# Substitutions in a minibinder against a lumazine-binding family protein

The target was a lumazine-binding family protein from Xanthomonadaceae.

Target sequence: MDQAMKKMMRAFETGDANLAFEVLRKDGAVLGYSTSRGQVVTQTTEEWAKGFQGKPADDEAQRKRSYEIVDVTEHAAVVKLTLDYPAWKGLDYLALSKIDGKWMIVSKSWSGQRKP

Starting minibinder: QSIIARMRSDSSAPLEVRAGEIRIRLYVDPEHMDGDYEIEAPPSERPRAEALADRLLDAFRENDEEAFRRILSEAGAEAELRRLKR

The two are predicted to dock like this:
Amino acid sequence: MDQAMKKMMRAFETGDANLAFEVLRKDGAVLGYSTSRGQVVTQTTEEWAKGFQGKPADDEAQRKRSYEIVDVTEHAAVVKLTLDYPAWKGLDYLALSKIDGKWMIVSKSWSGQRKP
Amino acid sequence: QSIIARMRSDSSAPLEVRAGEIRIRLYVDPEHMDGDYEIEAPPSERPRAEALADRLLDAFRENDEEAFRRILSEAGAEAELRRLKR
């Protein structure tokens, strides 16, 4: 479980979508409330991952990420991911399942807001 | 590099869009493919400015650089990334 989250964090740091898909289900759901749309928006994990650019973001050094395992059982887990970026902050709840002996992220429920 | 990729790579730098008396600052959330905006425009131009900002953010959410650039061109708009304090 910890290995899966460390790999996800490395994928964020490097912008490596292939590394991310070692722990993300492509057919997973990513959804959260968009303030500019005034509604919940939904993507597959594959659609969401199109934002990975193949290299670290220019401001990667200023992006802070941390996670907490909220609960874990033999085959299911929930992780809280906290994002503190220069102009935006976010909180993501990740659901994970153990699939073929590997912990995989199957969904993300997110919230985000612009910093004042 | 594409405009969308630059916006995503430096999330502290809003994209400033100018079309005549309309000024829009687009702020993006690089993690969730979302954003918001601030508008400075005369009252008579505000509906058009809001429509423009909404269309640009939609193109950003879709990662559609061709649409993003087309929307700017159709509006006669110019765009510049501005760095804000960190």

Nothing here was measured at the bench: the structures and all effects on binding are a model's predictions.

## 1. E31→F and D58→E

The first mutant combined E31→F, in a binder loop, with D58→E, in the binder's second helix, and it ranked lower than the starting design, which remained the baseline. Binder E31 had lain against target F12 and L83, with a hydrogen bond to Y85 and a salt bridge to K108. Phenylalanine fitted among the same hydrophobic residues and kept the backbone hydrogen bond to target W48, but could not replace the polar side-chain contacts. At position 58, the longer glutamate let go of target R37, which paired with binder E62 instead. Either substitution could have caused the drop.

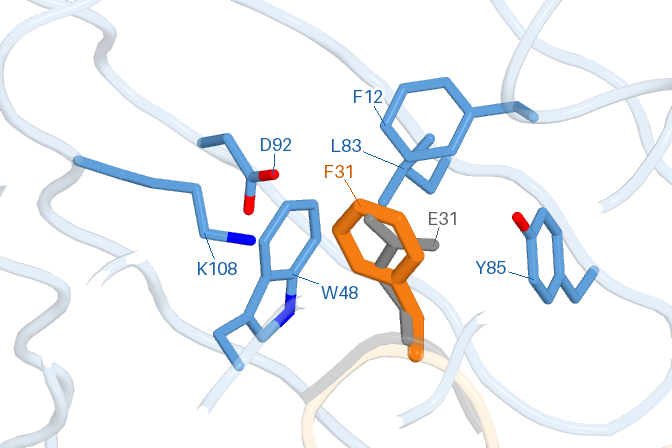
Binder E31→F, with the old side chain in gray, the new one in orange, and target residues including F12, W48, Y85 and K108 in blue. The close-ups each come from a single predicted structure, whose polar contacts are dashed; the text goes by what most predictions agree on, which may be fewer bonds.

## 2. D36→R

Reversing a charge in the binder's third strand with D36→R lowered the ranking. The aspartate had rested on target W88 and formed a salt bridge with target R114. Arginine still touched R114 but kept neither interaction, and the salt bridges from binder E38 to target R114 and from binder E31 to target K108 also disappeared. A positive charge was probably unwelcome so near R114.

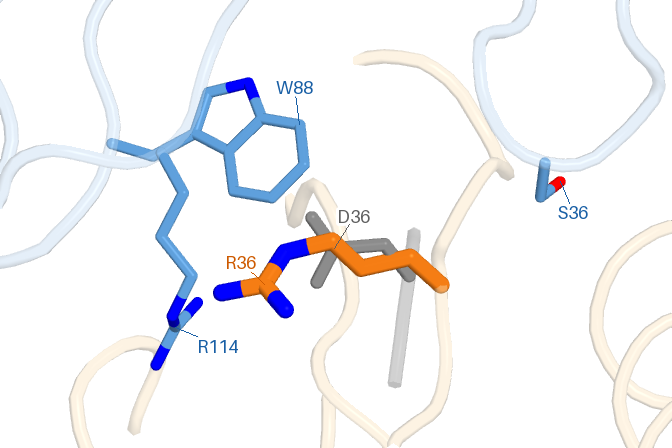
Binder D36→R beside target S36, W88 and R114.

## 3. H32→M

The loop substitution H32→M also ranked below the baseline. Binder H32 had done two jobs, leaning on target W110 and hydrogen bonding to target D92. Methionine preserved only the contact with the tryptophan. Since nothing else shifted, the missing hydrogen bond was the likeliest cost.

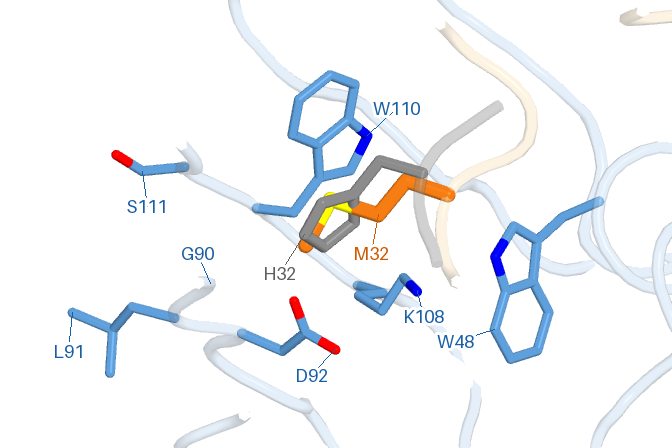
Binder H32→M among target residues including D92, K108 and W110.

## 4. E62→Y and N63→V

With E62→Y at the end of the second helix and N63→V in the following loop, the binder ranked higher, and this mutant became the baseline. Binder E62 had had no consistent partner, and N63 had only grazed target K50. Now the tyrosine lay against target Q43 and E47, and the valine settled onto K50. Binder R8 gained a hydrogen bond to the backbone of target G51, while binder R61 gave up its bond to target S36 and made a backbone hydrogen bond to Q43.

The hydrocarbon stems of long polar side chains offer useful packing surface, which may explain the gain, although the share of each substitution could not be separated.

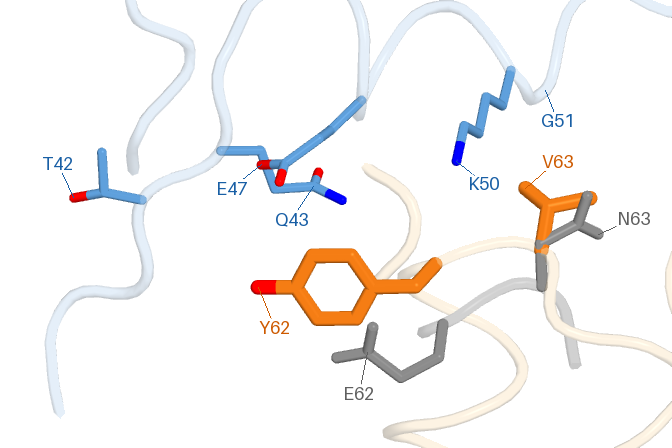
Binder E62→Y and N63→V with target residues including Q43, E47 and K50.

## 5. V63→T

V63→T left the ranking about where it was, so the binder kept its valine. Threonine has nearly the same branched shape, with a hydroxyl in place of a methyl, and it met target K50 as valine had. Elsewhere, binder R8 picked up contact with target Q53 and binder R61 lost its packing against target Q43. Position 63 apparently did not need to be strictly hydrophobic.

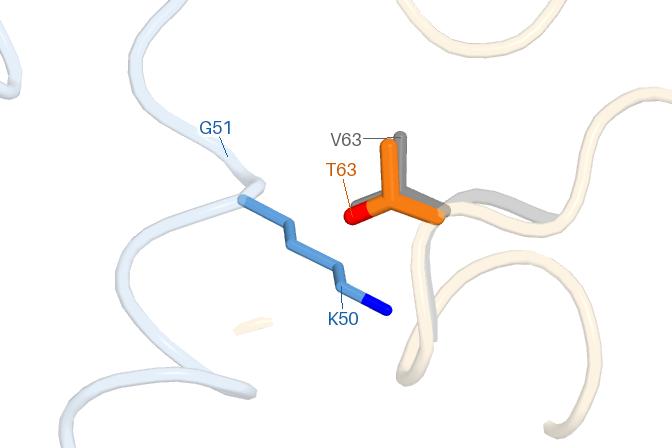
Binder V63→T next to target K50 and G51.

## 6. H32→T

The H32→T mutant ranked far lower than the baseline. Threonine still touched target W110, but lost both the hydrogen bond and the packing with target D92. The effects also spread: binder E31 came away from target F12, and binder S9 lost hydrogen bonds to target D58. A short, β-branched residue may have both fallen short of D92 and disturbed the loop, which would account for a heavier penalty than methionine paid.

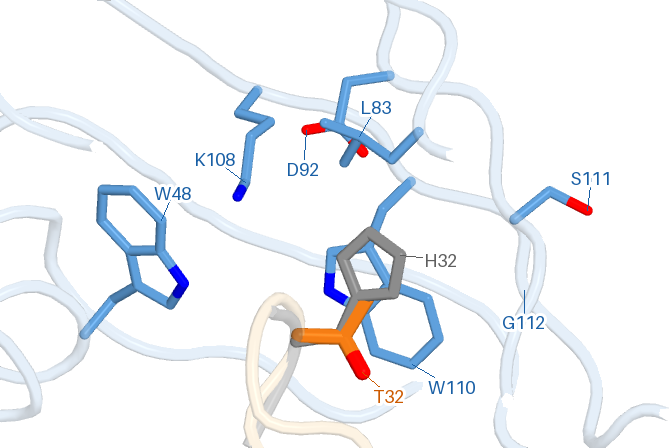
Binder H32→T with target residues including L83, D92 and W110.

## 7. D54→M

D54→M, in the binder's second helix, ranked higher and was carried forward. The aspartate had made only glancing contact with target S36. Methionine lay against target R37, and a backbone hydrogen bond to that residue appeared, with no changes elsewhere. The likely benefit was that a long, nonpolar side chain could cover part of the arginine that the short aspartate had left unused, despite its complementary charge.

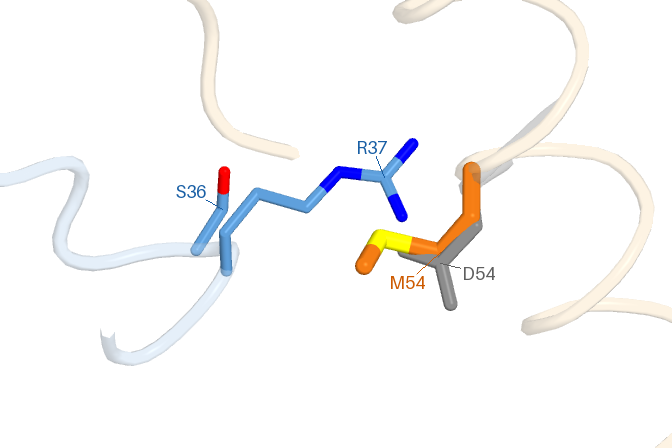
Binder D54→M beside target S36 and R37.

## 8. H32→F

Placing phenylalanine in the binder loop, H32→F, gave a lower-ranking mutant. The new ring touched a broader patch of the target, comprising L83, G90, W110, S111 and G112, but it had no way to hydrogen bond to D92. The extra packing evidently did not make up for losing that polar partner.

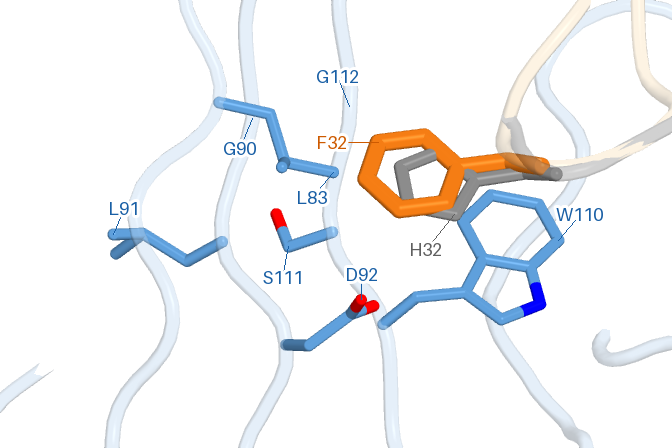
Binder H32→F among target residues including L83, G90, D92, W110 and G112.

## 9. E31→Y and R61→E

Together, E31→Y in the loop and R61→E in the second helix ranked far lower than the baseline. Tyrosine stayed against target F12 and Y85 and hydrogen bonded to R65 and Y85, but the salt bridge to target K108 was gone. Next door, binder H32 abandoned target D92 for K108, and binder V28 lost its backbone hydrogen bond to target W88. The new binder E61 bonded to target S36 and paired with R37, at the price of the arginine's contacts with target V41 and Q43.

The loss of the histidine's bond to D92 was a plausible culprit, given the earlier mutants, but neither substitution was tested alone.

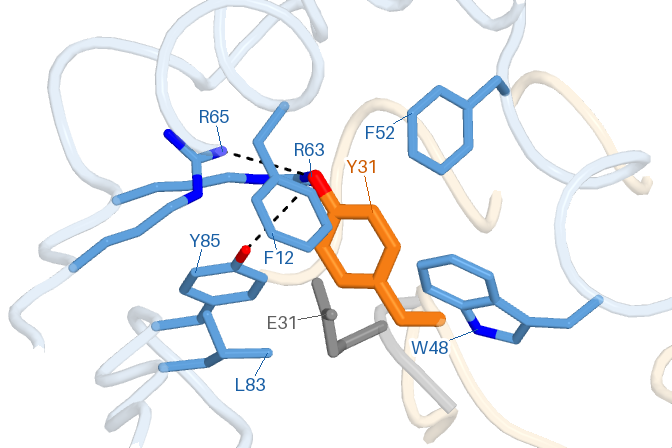
Binder E31→Y with target residues including F12, W48, R65 and Y85.

## 10. H32→K

The ranking fell with H32→K. On paper lysine looked well suited, since it formed a salt bridge with target D92 and kept contact with W110. However, binder E31 lost its hydrogen bond to target Y85, and binder S9 lost one to target D58. Simply reaching D92 was therefore not enough; the compact, rigid imidazole may have supported the surrounding geometry better than a flexible chain could.

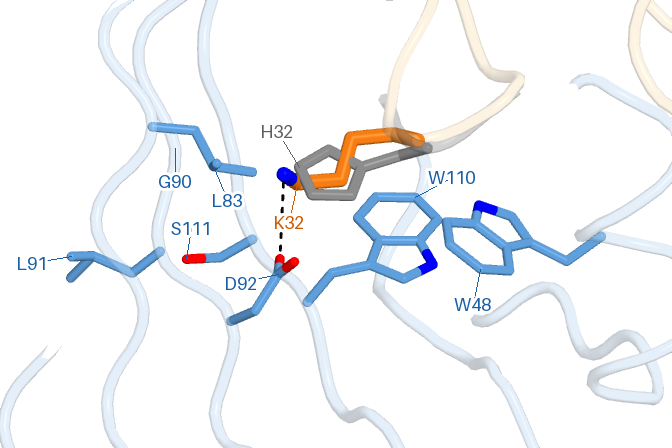
Binder H32→K near target residues including L83, D92 and W110.

## 11. D58→W

D58→W, in the binder's second helix, ranked lower. Tryptophan replaced the salt bridge to target R37 with a packing contact. That arginine found new partners in binder D34 and L57 but lost its backbone hydrogen bond with binder M54, and binder Y62 came away from target Q43 and E47. The cost may have come from the missing charge pair, from the bulky ring unsettling the helix's other contacts, or from both.

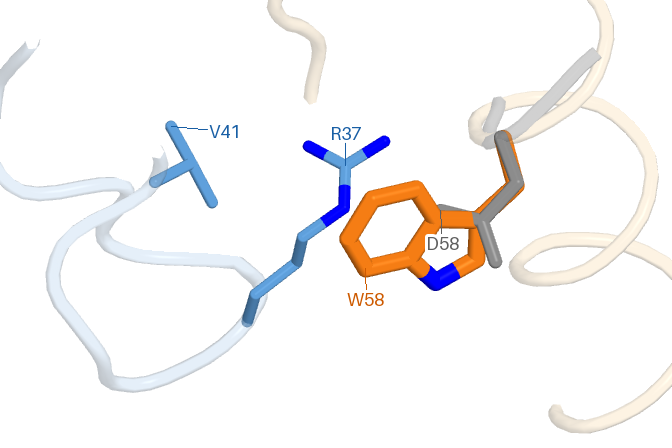
Binder D58→W beside target R37 and V41.

## 12. M33→N

At the start of the binder's third strand, M33→N ranked higher and joined the baseline. Methionine had rested against target W48 and G51, whereas asparagine hydrogen bonded to target Q43 and to the backbone of W48. Binder R8 also regained contact with target Q53, while binder P30 lost touch with target R63. This spot seemed to favor a small amide able to satisfy nearby polar groups over plain hydrophobic cover.

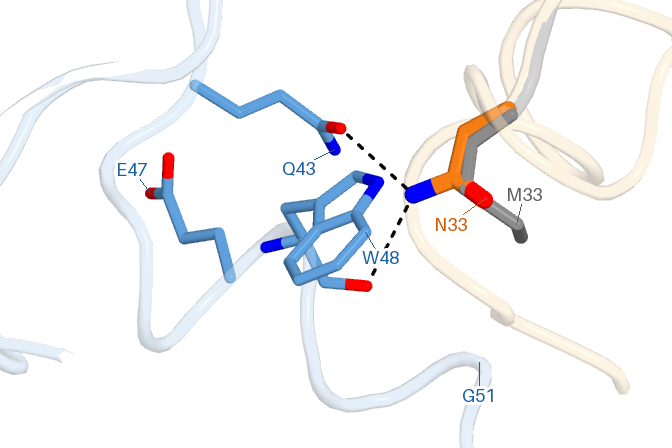
Binder M33→N with target Q43, E47, W48 and G51.

## 13. E31→S

Shortening a binder loop residue with E31→S made little difference to the ranking, and glutamate was retained. Serine kept the backbone hydrogen bond to target W48 and the contact with Y85, and it engaged target K108 through a backbone hydrogen bond in place of the salt bridge. Packing against target F12 and L83 was lost, as were hydrogen bonds to target Y85, D59 and R37, from binder positions 31, 11 and 54 respectively.

The contacts did not readily explain why so many losses were tolerated. One possibility is that removing a negative charge from beside target D92 offset them.

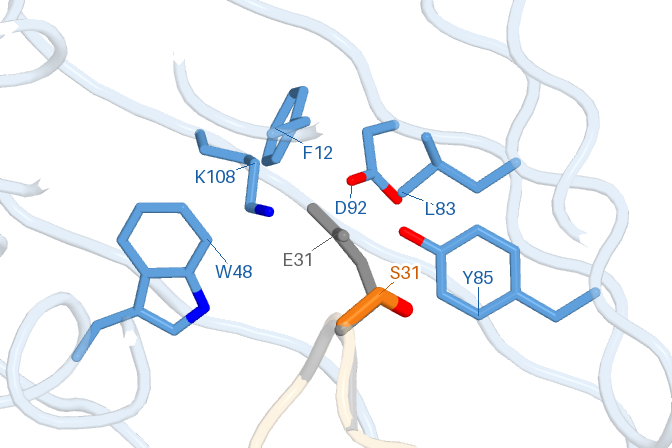
Binder E31→S among target F12, W48, L83, Y85, D92 and K108.

## 14. H32→A and N33→Y

A mutant carrying the neighboring substitutions H32→A and N33→Y ranked far below the baseline. Alanine touched target W110 but offered nothing to D92. Tyrosine lay on target W48 and G51 and hydrogen bonded to their backbones, while dropping the asparagine's link to Q43. Binder E31 also lost its salt bridge to target K108. The large fall resembled that seen with threonine, another small residue at position 32, though the tyrosine may have contributed.

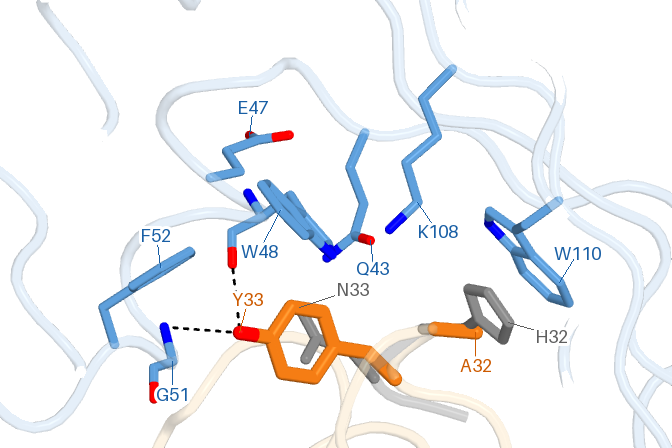
Binder H32→A and N33→Y with target residues including Q43, W48, G51 and W110.

## 15. E38→D

E38→D, in the binder's third strand, ranked about level with the baseline and was not adopted. Aspartate kept the salt bridge to target R114, and no other contact changed. Charge seemed to matter more than reach here, perhaps because the long arginine could adjust to either acid.

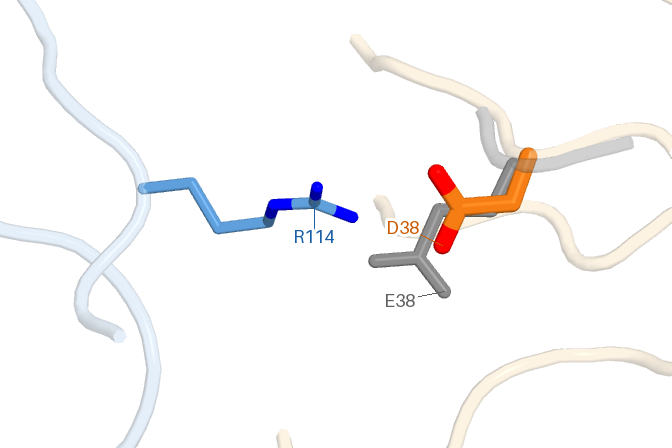
Binder E38→D beside target R114.

## 16. M54→W

With M54→W in the binder's second helix, the ranking was essentially unchanged, so methionine stayed. Tryptophan covered target S36 and R37 but lacked the backbone hydrogen bond to R37. Among the nearby adjustments, binder D34 gained a salt bridge to target R37 and lost its packing against target S34. The tie was consistent with position 54 needing a sizeable, largely nonpolar side chain against R37, without much preference for shape.

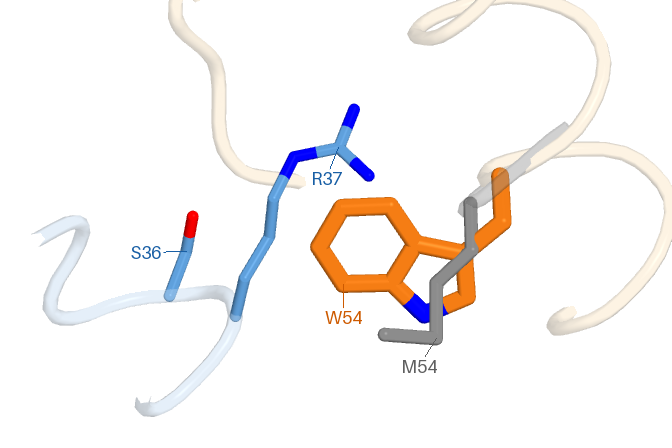
Binder M54→W next to target S36 and R37.

## The best design

The best design was mutant 12, which carried M33→N, D54→M, E62→Y and N63→V. It ranked far higher than the starting design, and its interface was predicted with confidence.

Final sequence: QSIIARMRSDSSAPLEVRAGEIRIRLYVDPEHNDGDYEIEAPPSERPRAEALAMRLLDAFRYVDEEAFRRILSEAGAEAELRRLKR

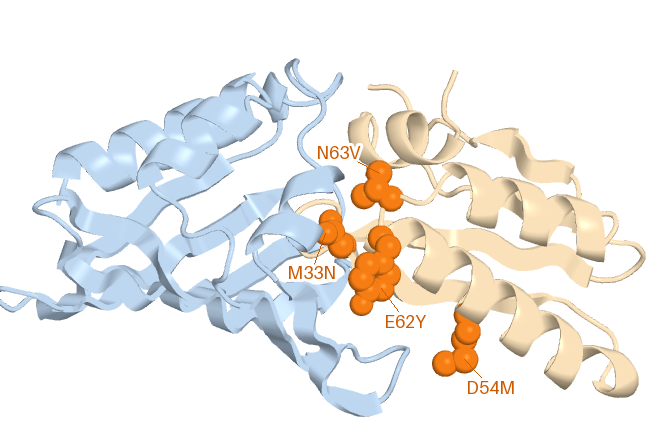
The whole final complex, with the target in pale blue, the binder in pale orange, and side chains that differ from the start as orange spheres.

## What this target wants from a binder

The predictions favored a binder loop seated against target Y85, D92 and W110, with histidine at binder position 32. Histidine combined a hydrogen bond to D92 with packing against W110, and every mutant that replaced it ranked lower, those with small residues most of all. Position 33 did best with asparagine, bonded to target Q43 and the W48 backbone. Position 31 accepted glutamate or serine; aromatics there appeared only in lower-ranking double mutants, so the case against them was less certain.

Along the binder's second helix, the predictions favored methionine or tryptophan at 54 and aspartate at 58, both facing target R37. Tyrosine at 62, against target Q43 and E47, did well in combination with valine or threonine at 63, against target K50. On the third strand, aspartate was preferred to arginine at 36, and either acid served at 38, opposite target R114. Binder R8, S9 and S11 supplied further hydrogen bonds to target G51, D58, D59 and R63, but were never varied.

The predictions argued against placing positive charge near target R114, putting a bulky ring at binder position 58, or trading the histidine's hydrogen bond for more hydrophobic contact. Added nonpolar surface improved predicted binding where the original side chains had been doing little.